# A Helical Minibinder Against Plasmodium Tubulin-Specific Chaperone A

A lone tyrosine stood among the charged and aliphatic side chains of the helical site studied here, offering both an aromatic face and a hydroxyl. It belonged to the target, tubulin-specific chaperone A from Plasmodium, whose sequence as given may be one domain of the protein. The starting design was a minibinder of 63 residues that laid two helices across the site.

Target sequence: MEYMALELKLLKINHGAVRRLLKELIFYEEEEKELRSKLNTLKDENKGENEIKRAKDILEETVKVVPHINSSLQKSLKKLYETVYEKFPDILEINDKKVGISKKCTEEELKELFKTNYEEFRNEINIINQTLENVFLHIKDATLPSSKKSVISEPVLYQMEECIDI

Starting binder sequence: GLSGEERRKDATFRILLEQRREAFAEYVKIRDRPENYSEEELDRANDEFFRLVSTLQAMIDAL

The two are predicted to dock like this:
Amino acid sequence: MEYMALELKLLKINHGAVRRLLKELIFYEEEEKELRSKLNTLKDENKGENEIKRAKDILEETVKVVPHINSSLQKSLKKLYETVYEKFPDILEINDKKVGISKKCTEEELKELFKTNYEEFRNEINIINQTLENVFLHIKDATLPSSKKSVISEPVLYQMEECIDI
Amino acid sequence: GLSGEERRKDATFRILLEQRREAFAEYVKIRDRPENYSEEELDRANDEFFRLVSTLQAMIDAL
């Protein structure tokens, strides 16, 4: 694959996983809220035991789904950051949880690397950062993706969570 | 006890709830292995799970 095409494809795949899992998490959290509200309404209206039990059973299944989606979202974030570190060294860097162009890569060098894929690459970075902003706004208790043991084997990359890039 | 109509509704509901559980498990398998599956396969599995979620929600809303 020419012009970083394989690397860009991997980036898009891993970004797509994050984006999809965030949408799913939001959807199922909202479903949980709706089901809890429906259950309360059914109880307040003295609806039959069968209707209440059906609502409770769906709620129980939904409650089981949310933790799994949240766990998978955190794994997908880790994988996305690993892709940035491993496949885009000296091209991309992580600053303040967002993906940016590395200071080591000039705009001319970037255009030469990507050539006809340059605009697609830049658009992907923009969309990734929109996704990351939404993820971190939504997930208060998420394990931070820059954990040393889960992202990189080198000490310098371990410090990305605590330090802004040089 | 349940009436005959309520038994049929409950049986249908239980089948759909199990199908939802199975569809979620299939979706998770595909979602967690993006290198092994196409985007279309992922979308189809997600759409099937979502269809079952919506169907079950509609059942409790209609009652």

All structures and binding changes described here were computed from modelled interfaces, and none was measured. Each variant made one edit to the running best, initially the starting design, and was compared with it.

## The first helix and the target's Arg54 to Glu61

The first variant put asparagine in place of the binder's Asp10, which only grazed the target's Arg54. The predicted effect was negative, and the edit was dropped. The model found no reliable pose for the complex. Since asparagine keeps the size of aspartate but lacks its charge, an acid near Arg54 may have mattered more than the faint contact suggested.

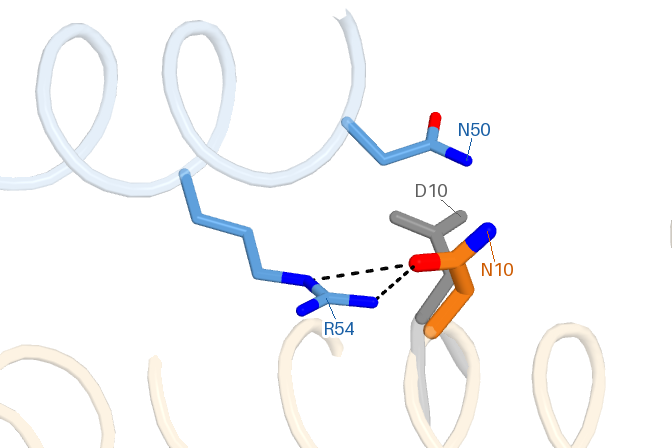
Asparagine in place of the binder's Asp10 near the target's Asn50 and Arg54, with the old side chain in gray, the new one in orange and target residues in blue. Dashes in these pictures mark polar contacts in a single prediction; only those that persist from model to model count as bonds in the text.

Serine in place of the binder's Phe13 removed a ring that lay against the target's Arg54 and Ile58. This variant was a poorer predicted binder and was set aside. Its placement on the target was uncertain, probably because a small polar group could not cover the isoleucine and the arginine's hydrocarbon stem.

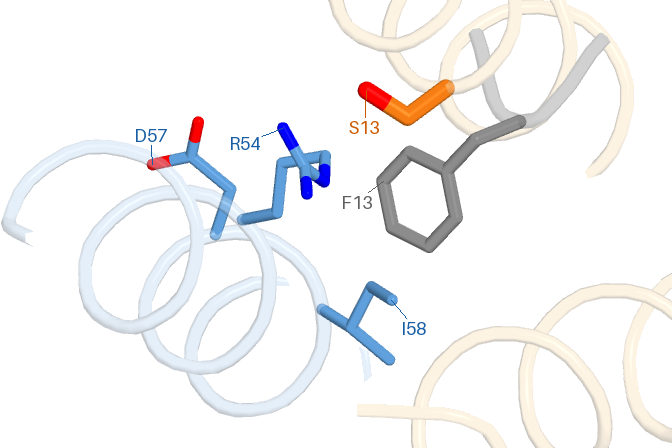
Serine in place of Phe13, with the target's Arg54, Asp57 and Ile58.

The binder's Leu17 rested on the target's Asp57 and Glu61. Isoleucine in place of Leu17 was predicted to impair binding, so leucine stayed. The new residue touched the target's Ile58 and Glu61, and the binder's Leu56 also reached Ile58. Branching next to the backbone may have suited this space, or the helix itself, less well.

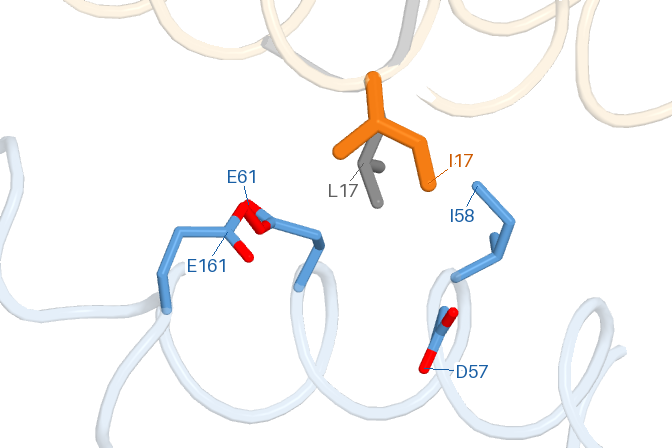
Isoleucine in place of Leu17, with the target's Asp57, Ile58 and Glu61.

Glutamine in place of the binder's Glu6 neutralized a side chain that formed a salt bridge with the target's Arg54. The edit was predicted to be harmless, but with no gain it was not kept. Glutamine merely brushed the target's Glu51 and Arg54, while contacts elsewhere shifted both ways. This particular salt bridge appeared dispensable.

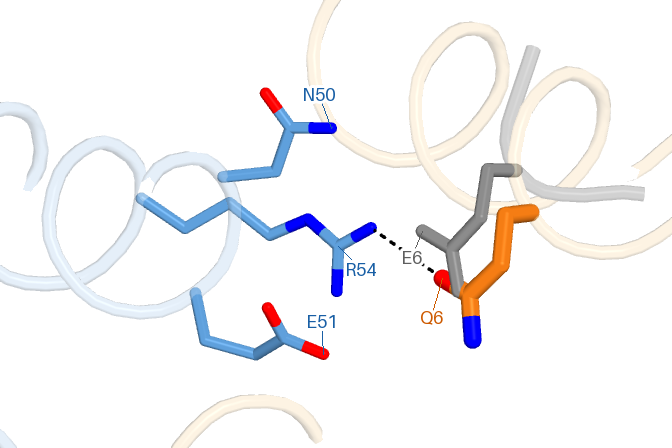
Glutamine in place of Glu6, with the target's Asn50, Glu51 and Arg54.

In the binder's opening loop, tyrosine in place of Leu2 changed a residue that scarcely reached the target's Asn50. The predicted effect was neutral, and the running best stood. Tyrosine made no lasting contact with the target, suggesting a position outside the working interface.

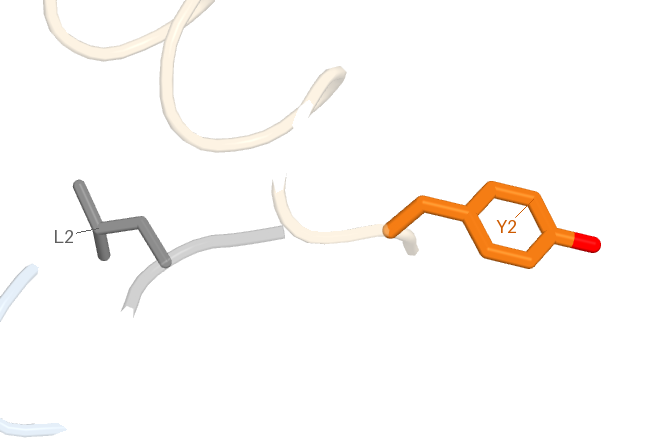
Tyrosine in place of Leu2, with the old binder laid onto the new pose and no target residue near enough to draw.

Tyrosine in place of the binder's Leu17 returned to the position over the target's Asp57 and Glu61. By the model, this variant was far less likely to bind, and it was discarded. No dependable pose emerged. Together with the isoleucine result, this suggested a snug space that suited leucine's shape and left little room for a ring.

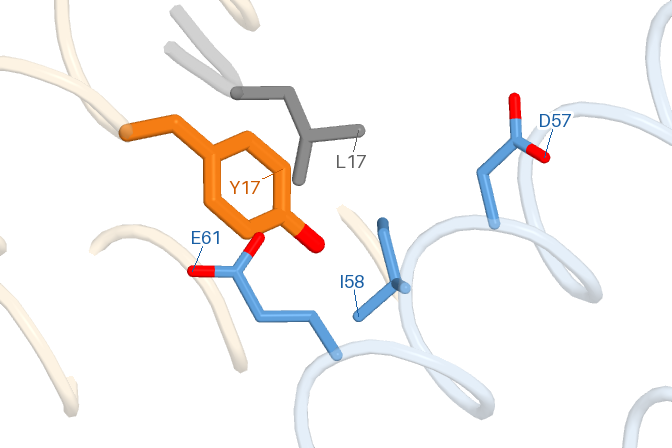
Tyrosine in place of Leu17, with the target's Asp57, Ile58 and Glu61.

## Around the target's Tyr28 and Arg54

On the binder's second helix, Phe49 lay against the target's Tyr28. Histidine in place of Phe49 was predicted to improve binding, and this variant became the running best. Histidine preserved the packing and added a hydrogen bond to Tyr28. The likely advantage was a ring able to engage both the aromatic and the polar character of tyrosine.

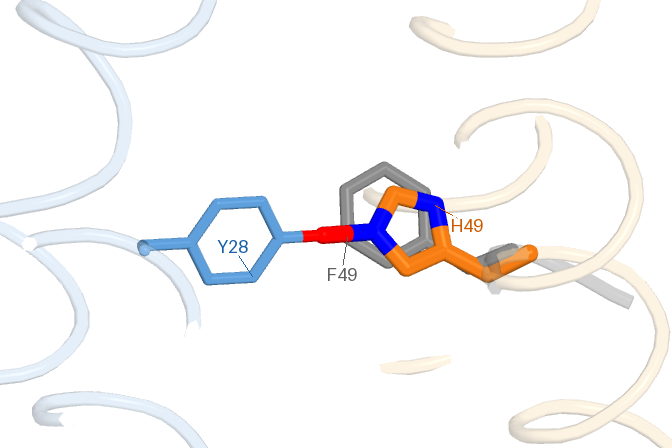
Histidine in place of Phe49, with the target's Tyr28.

In this running best, the binder's Asp10 formed a salt bridge with the target's Arg54. Tryptophan in place of Asp10 had a strongly negative predicted effect and was rejected. The complex could not be modelled with confidence. Like asparagine, tryptophan removed the charge, and its bulk probably added crowding.

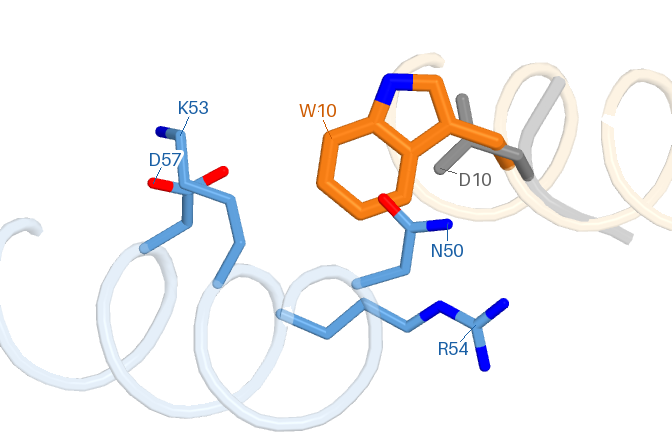
Tryptophan in place of Asp10, with the target's Asn50, Lys53, Arg54 and Asp57.

## The binder's C-terminal end

Methionine in place of the binder's Leu63 altered the terminal residue, which leaned on the target's Glu51. The variant was about as likely to bind, by the model, and leucine was retained. Methionine made the same contact, and the binder's Asp61 gained a salt bridge with the target's Lys38. Either hydrophobic side chain seemed adequate at the chain's end.

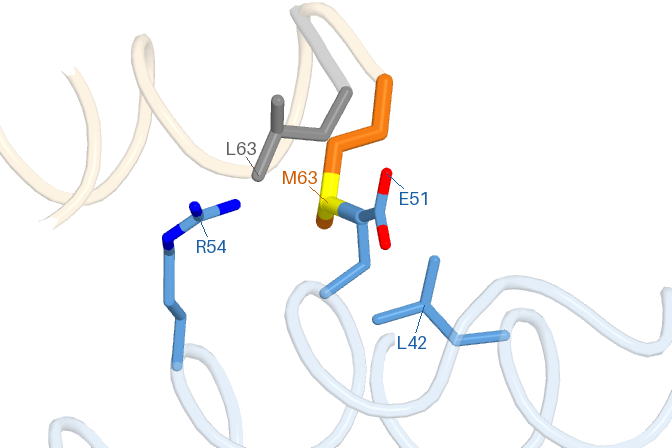
Methionine in place of Leu63, with the target's Leu42, Glu51 and Arg54.

In the running best, the binder's Asp61 only skimmed the target's Lys38. Tyrosine in place of Asp61 was predicted to be neither helpful nor harmful and was not adopted. The ring settled against Lys38, while the binder's Ile60 exchanged a backbone hydrogen bond to that lysine for packing. The changes may simply have balanced.

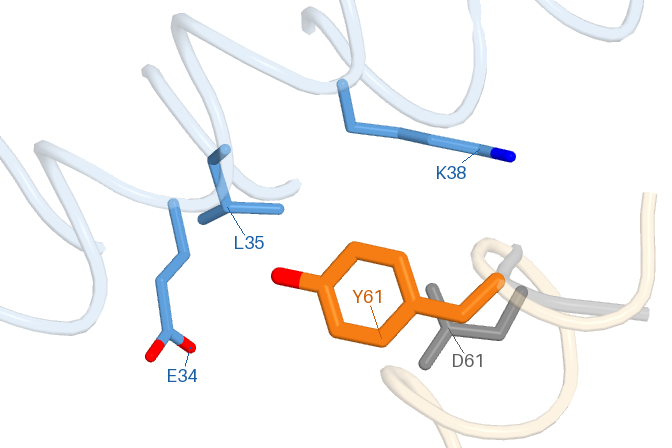
Tyrosine in place of Asp61, with the target's Glu34, Leu35 and Lys38.

## The target's helix from Arg20 to Tyr28

Tyrosine in place of the binder's Phe50 added a hydroxyl to a ring that sat on the target's Phe27 and Tyr28. Predicted binding was essentially unchanged, so phenylalanine remained. Tyrosine stayed on Phe27, and the binder's Phe24 now touched the target's Tyr28 in its stead. A ring of similar size apparently served equally well.

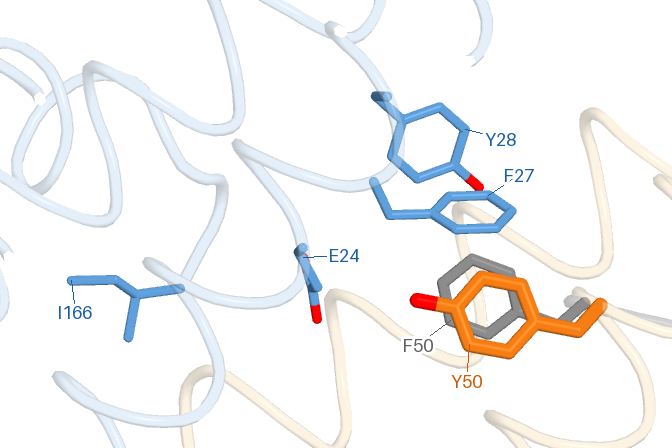
Tyrosine in place of Phe50, with the target's Glu24, Phe27 and Tyr28.

The binder's Tyr27 lay against the target's Glu24 and hydrogen-bonded to it. Glutamine in place of Tyr27 gave a better predicted binder, which took over as the running best. Glutamine had only faint contact with the target's Glu24 and Tyr28. The binder's Asp61 gained a salt bridge to the target's Lys38, and its Arg31 lost a hydrogen bond to the target's Ser72. These contacts did not clearly explain the gain.

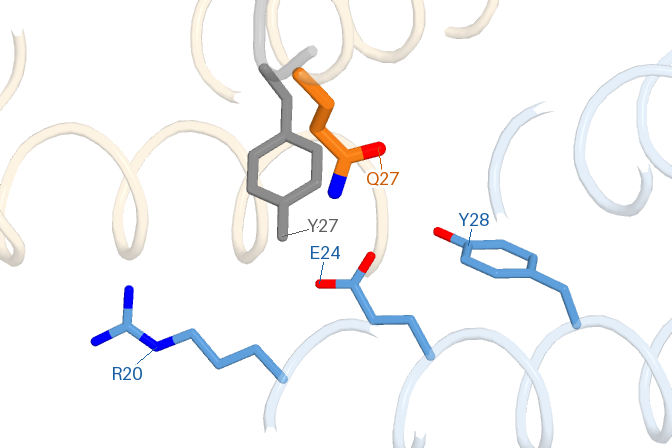
Glutamine in place of Tyr27, with the target's Arg20, Glu24 and Tyr28.

Leucine in place of the binder's Arg31 removed a side chain that touched the target's Leu21 and formed a salt bridge with its Glu24. The edit was predicted to be harmless and went no further. Leucine nestled against the target's Leu21, Glu24 and Ile69, with mixed changes elsewhere. Hydrophobic contact may have compensated for the lost charge pair.

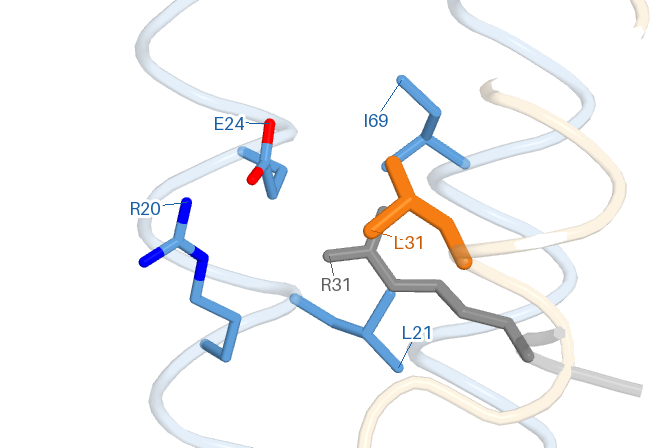
Leucine in place of Arg31, with the target's Arg20, Leu21, Glu24 and Ile69.

The binder's Leu42 pressed against the target's Arg20. With tyrosine in place of Leu42, the design was less likely to bind, by the model, and leucine was kept. Tyrosine still contacted Arg20, but the binder's Lys9 came near the target's like-charged Arg54, and its Leu63 left the target's Glu51. The larger ring may have nudged the whole binder out of position.

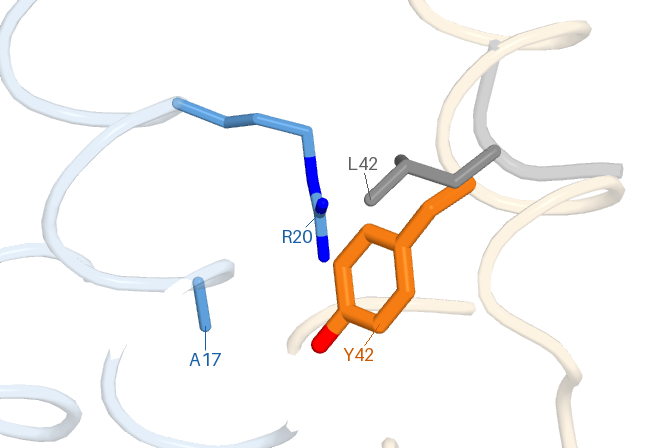
Tyrosine in place of Leu42, with the target's Ala17 and Arg20.

Lysine in place of the binder's Phe50 replaced a ring that by then spanned the target's Glu24, Phe27 and Tyr28. The edit was predicted to be harmful and was abandoned. Lysine held only Phe27, which the binder's Val53 no longer touched. Despite new contacts elsewhere, a flexible, charged chain was probably a poor cover for this aromatic patch.

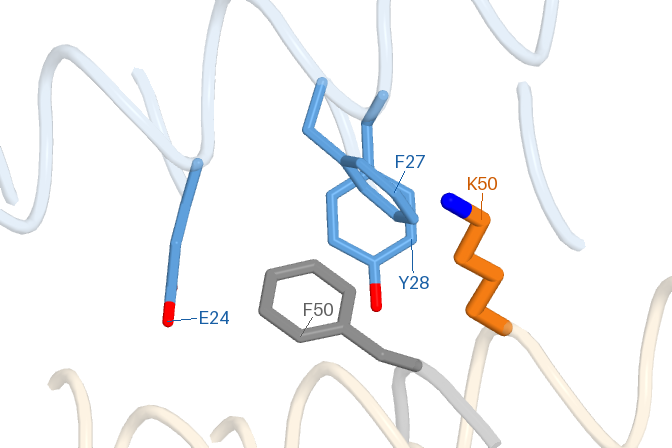
Lysine in place of Phe50, with the target's Glu24, Phe27 and Tyr28.

## The target's Lys53 and Asp57

The binder's Arg14 formed a salt bridge with the target's Asp57, while lying near the like charge of its Lys53. Phenylalanine in place of Arg14 was predicted to impair binding severely, and arginine stayed. The ring found no stable partner on the target, and the binder's Asp61 lost its salt bridge to the target's Lys38. Pairing with Asp57 seemed to outweigh any repulsion from Lys53.

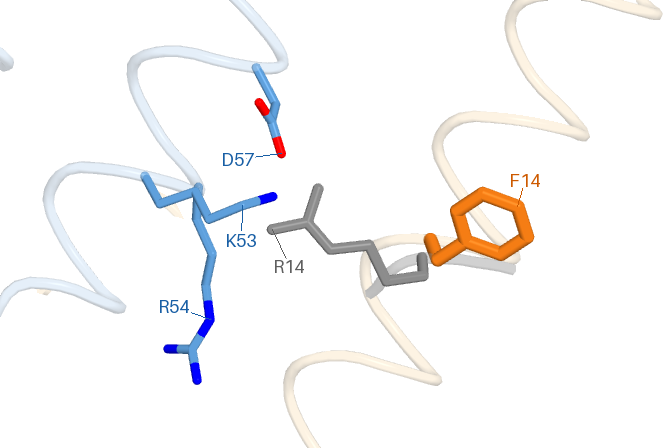
Phenylalanine in place of Arg14, with the target's Lys53, Arg54 and Asp57.

## The second helix and the target's Lys23 and Glu24

Tryptophan in place of the binder's Phe50 enlarged the ring over the target's Glu24, Phe27 and Tyr28. The result was a much poorer predicted binder, which was not pursued. Tryptophan touched Lys23, Glu24 and Phe27 on the target but not Tyr28, and the binder's distant Asp61 parted from the target's Lys38. Given that tyrosine was tolerated and lysine was not, the position appeared to need a ring of moderate size.

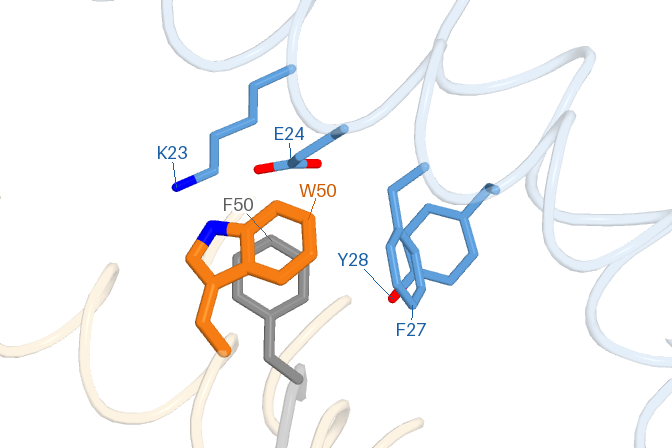
Tryptophan in place of Phe50, with the target's Lys23, Glu24, Phe27 and Tyr28.

Glutamine in place of the binder's Asn46 lengthened a side chain that hydrogen-bonded to the target's Glu24. The predicted effect was strongly positive, making this variant the running best. Glutamine hydrogen-bonded to the backbone of the target's Arg20 and lay along its Arg20 and Lys23, while packing elsewhere rearranged. The extra methylene probably let the amide reach a well-fixed backbone partner as its stem rested against the long basic side chains.

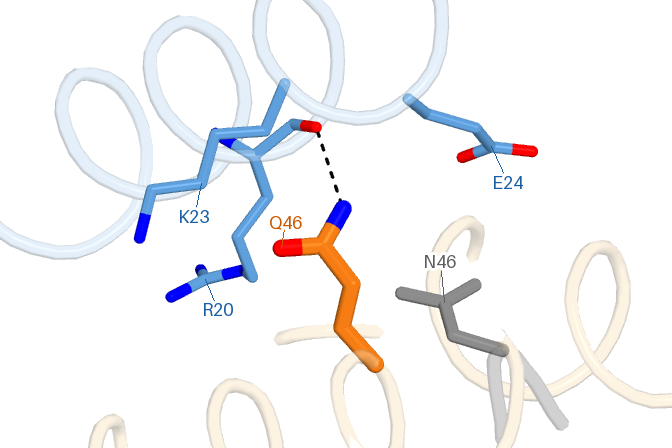
Glutamine in place of Asn46, with the target's Arg20, Lys23 and Glu24.

## The binder's N-terminal loop

Histidine in place of the binder's Leu2 revisited the residue in marginal contact with the target's Asn50. The predicted effect was negligible, and the edit was not carried forward. Like tyrosine, histidine had no persistent target contact, as would be expected of a peripheral position.

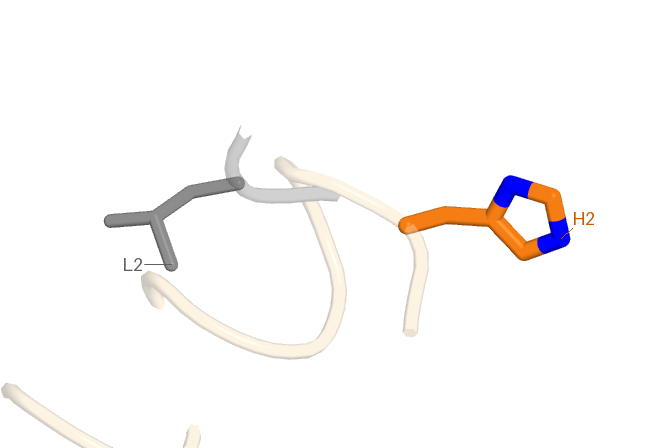
Histidine in place of Leu2, with the old binder laid onto the new pose and no target residue near enough to draw.

## The interface as a whole

The best design overall combined histidine in place of Phe49, glutamine in place of Tyr27 and glutamine in place of Asn46. It was a far better predicted binder than the starting design, and its interface was modelled with confidence.

Final binder sequence: GLSGEERRKDATFRILLEQRREAFAEQVKIRDRPENYSEEELDRAQDEHFRLVSTLQAMIDAL

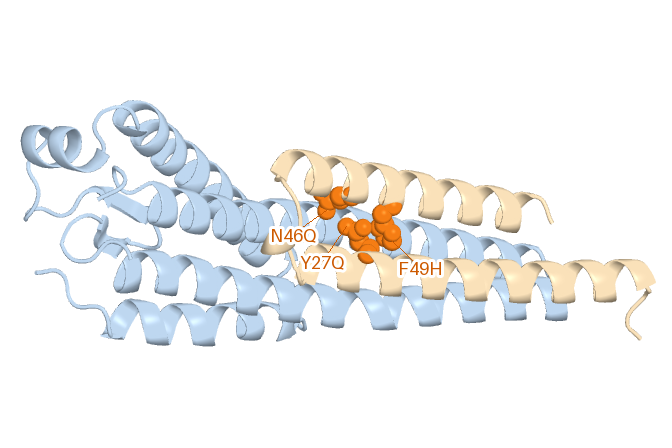
The whole final complex, with the target in pale blue, the binder in pale orange and side chains that differ from the start as orange spheres.

On the binder's first helix, the predictions favored an acid at position 10 near the target's Arg54, and arginine at 14 opposite its Asp57. They also favored phenylalanine at 13 and leucine at 17 over the target's Ile58 and its neighbours. Glutamine was preferred to tyrosine at binder position 27, for unclear reasons.

On the second helix, they favored leucine at 42 against the target's Arg20, and glutamine at 46 reaching that arginine's backbone. Histidine at 49 suited the target's Tyr28, and phenylalanine or tyrosine at 50 suited its Phe27. Binder positions 2, 6, 31, 61 and 63 tolerated the edits tried. The binder's Arg20, Arg21, Phe24, Glu39 and Asp43 also made contacts, but their importance went untested.

The predictions disfavored removing the binder's charges at 10 and 14, shrinking 13 to serine, or placing isoleucine at 17 or lysine at 50. Larger rings at 10, 17, 42 and 50 were also predicted to be harmful. In the model, this target preferred closely fitting side chains and well-placed polar groups to added bulk.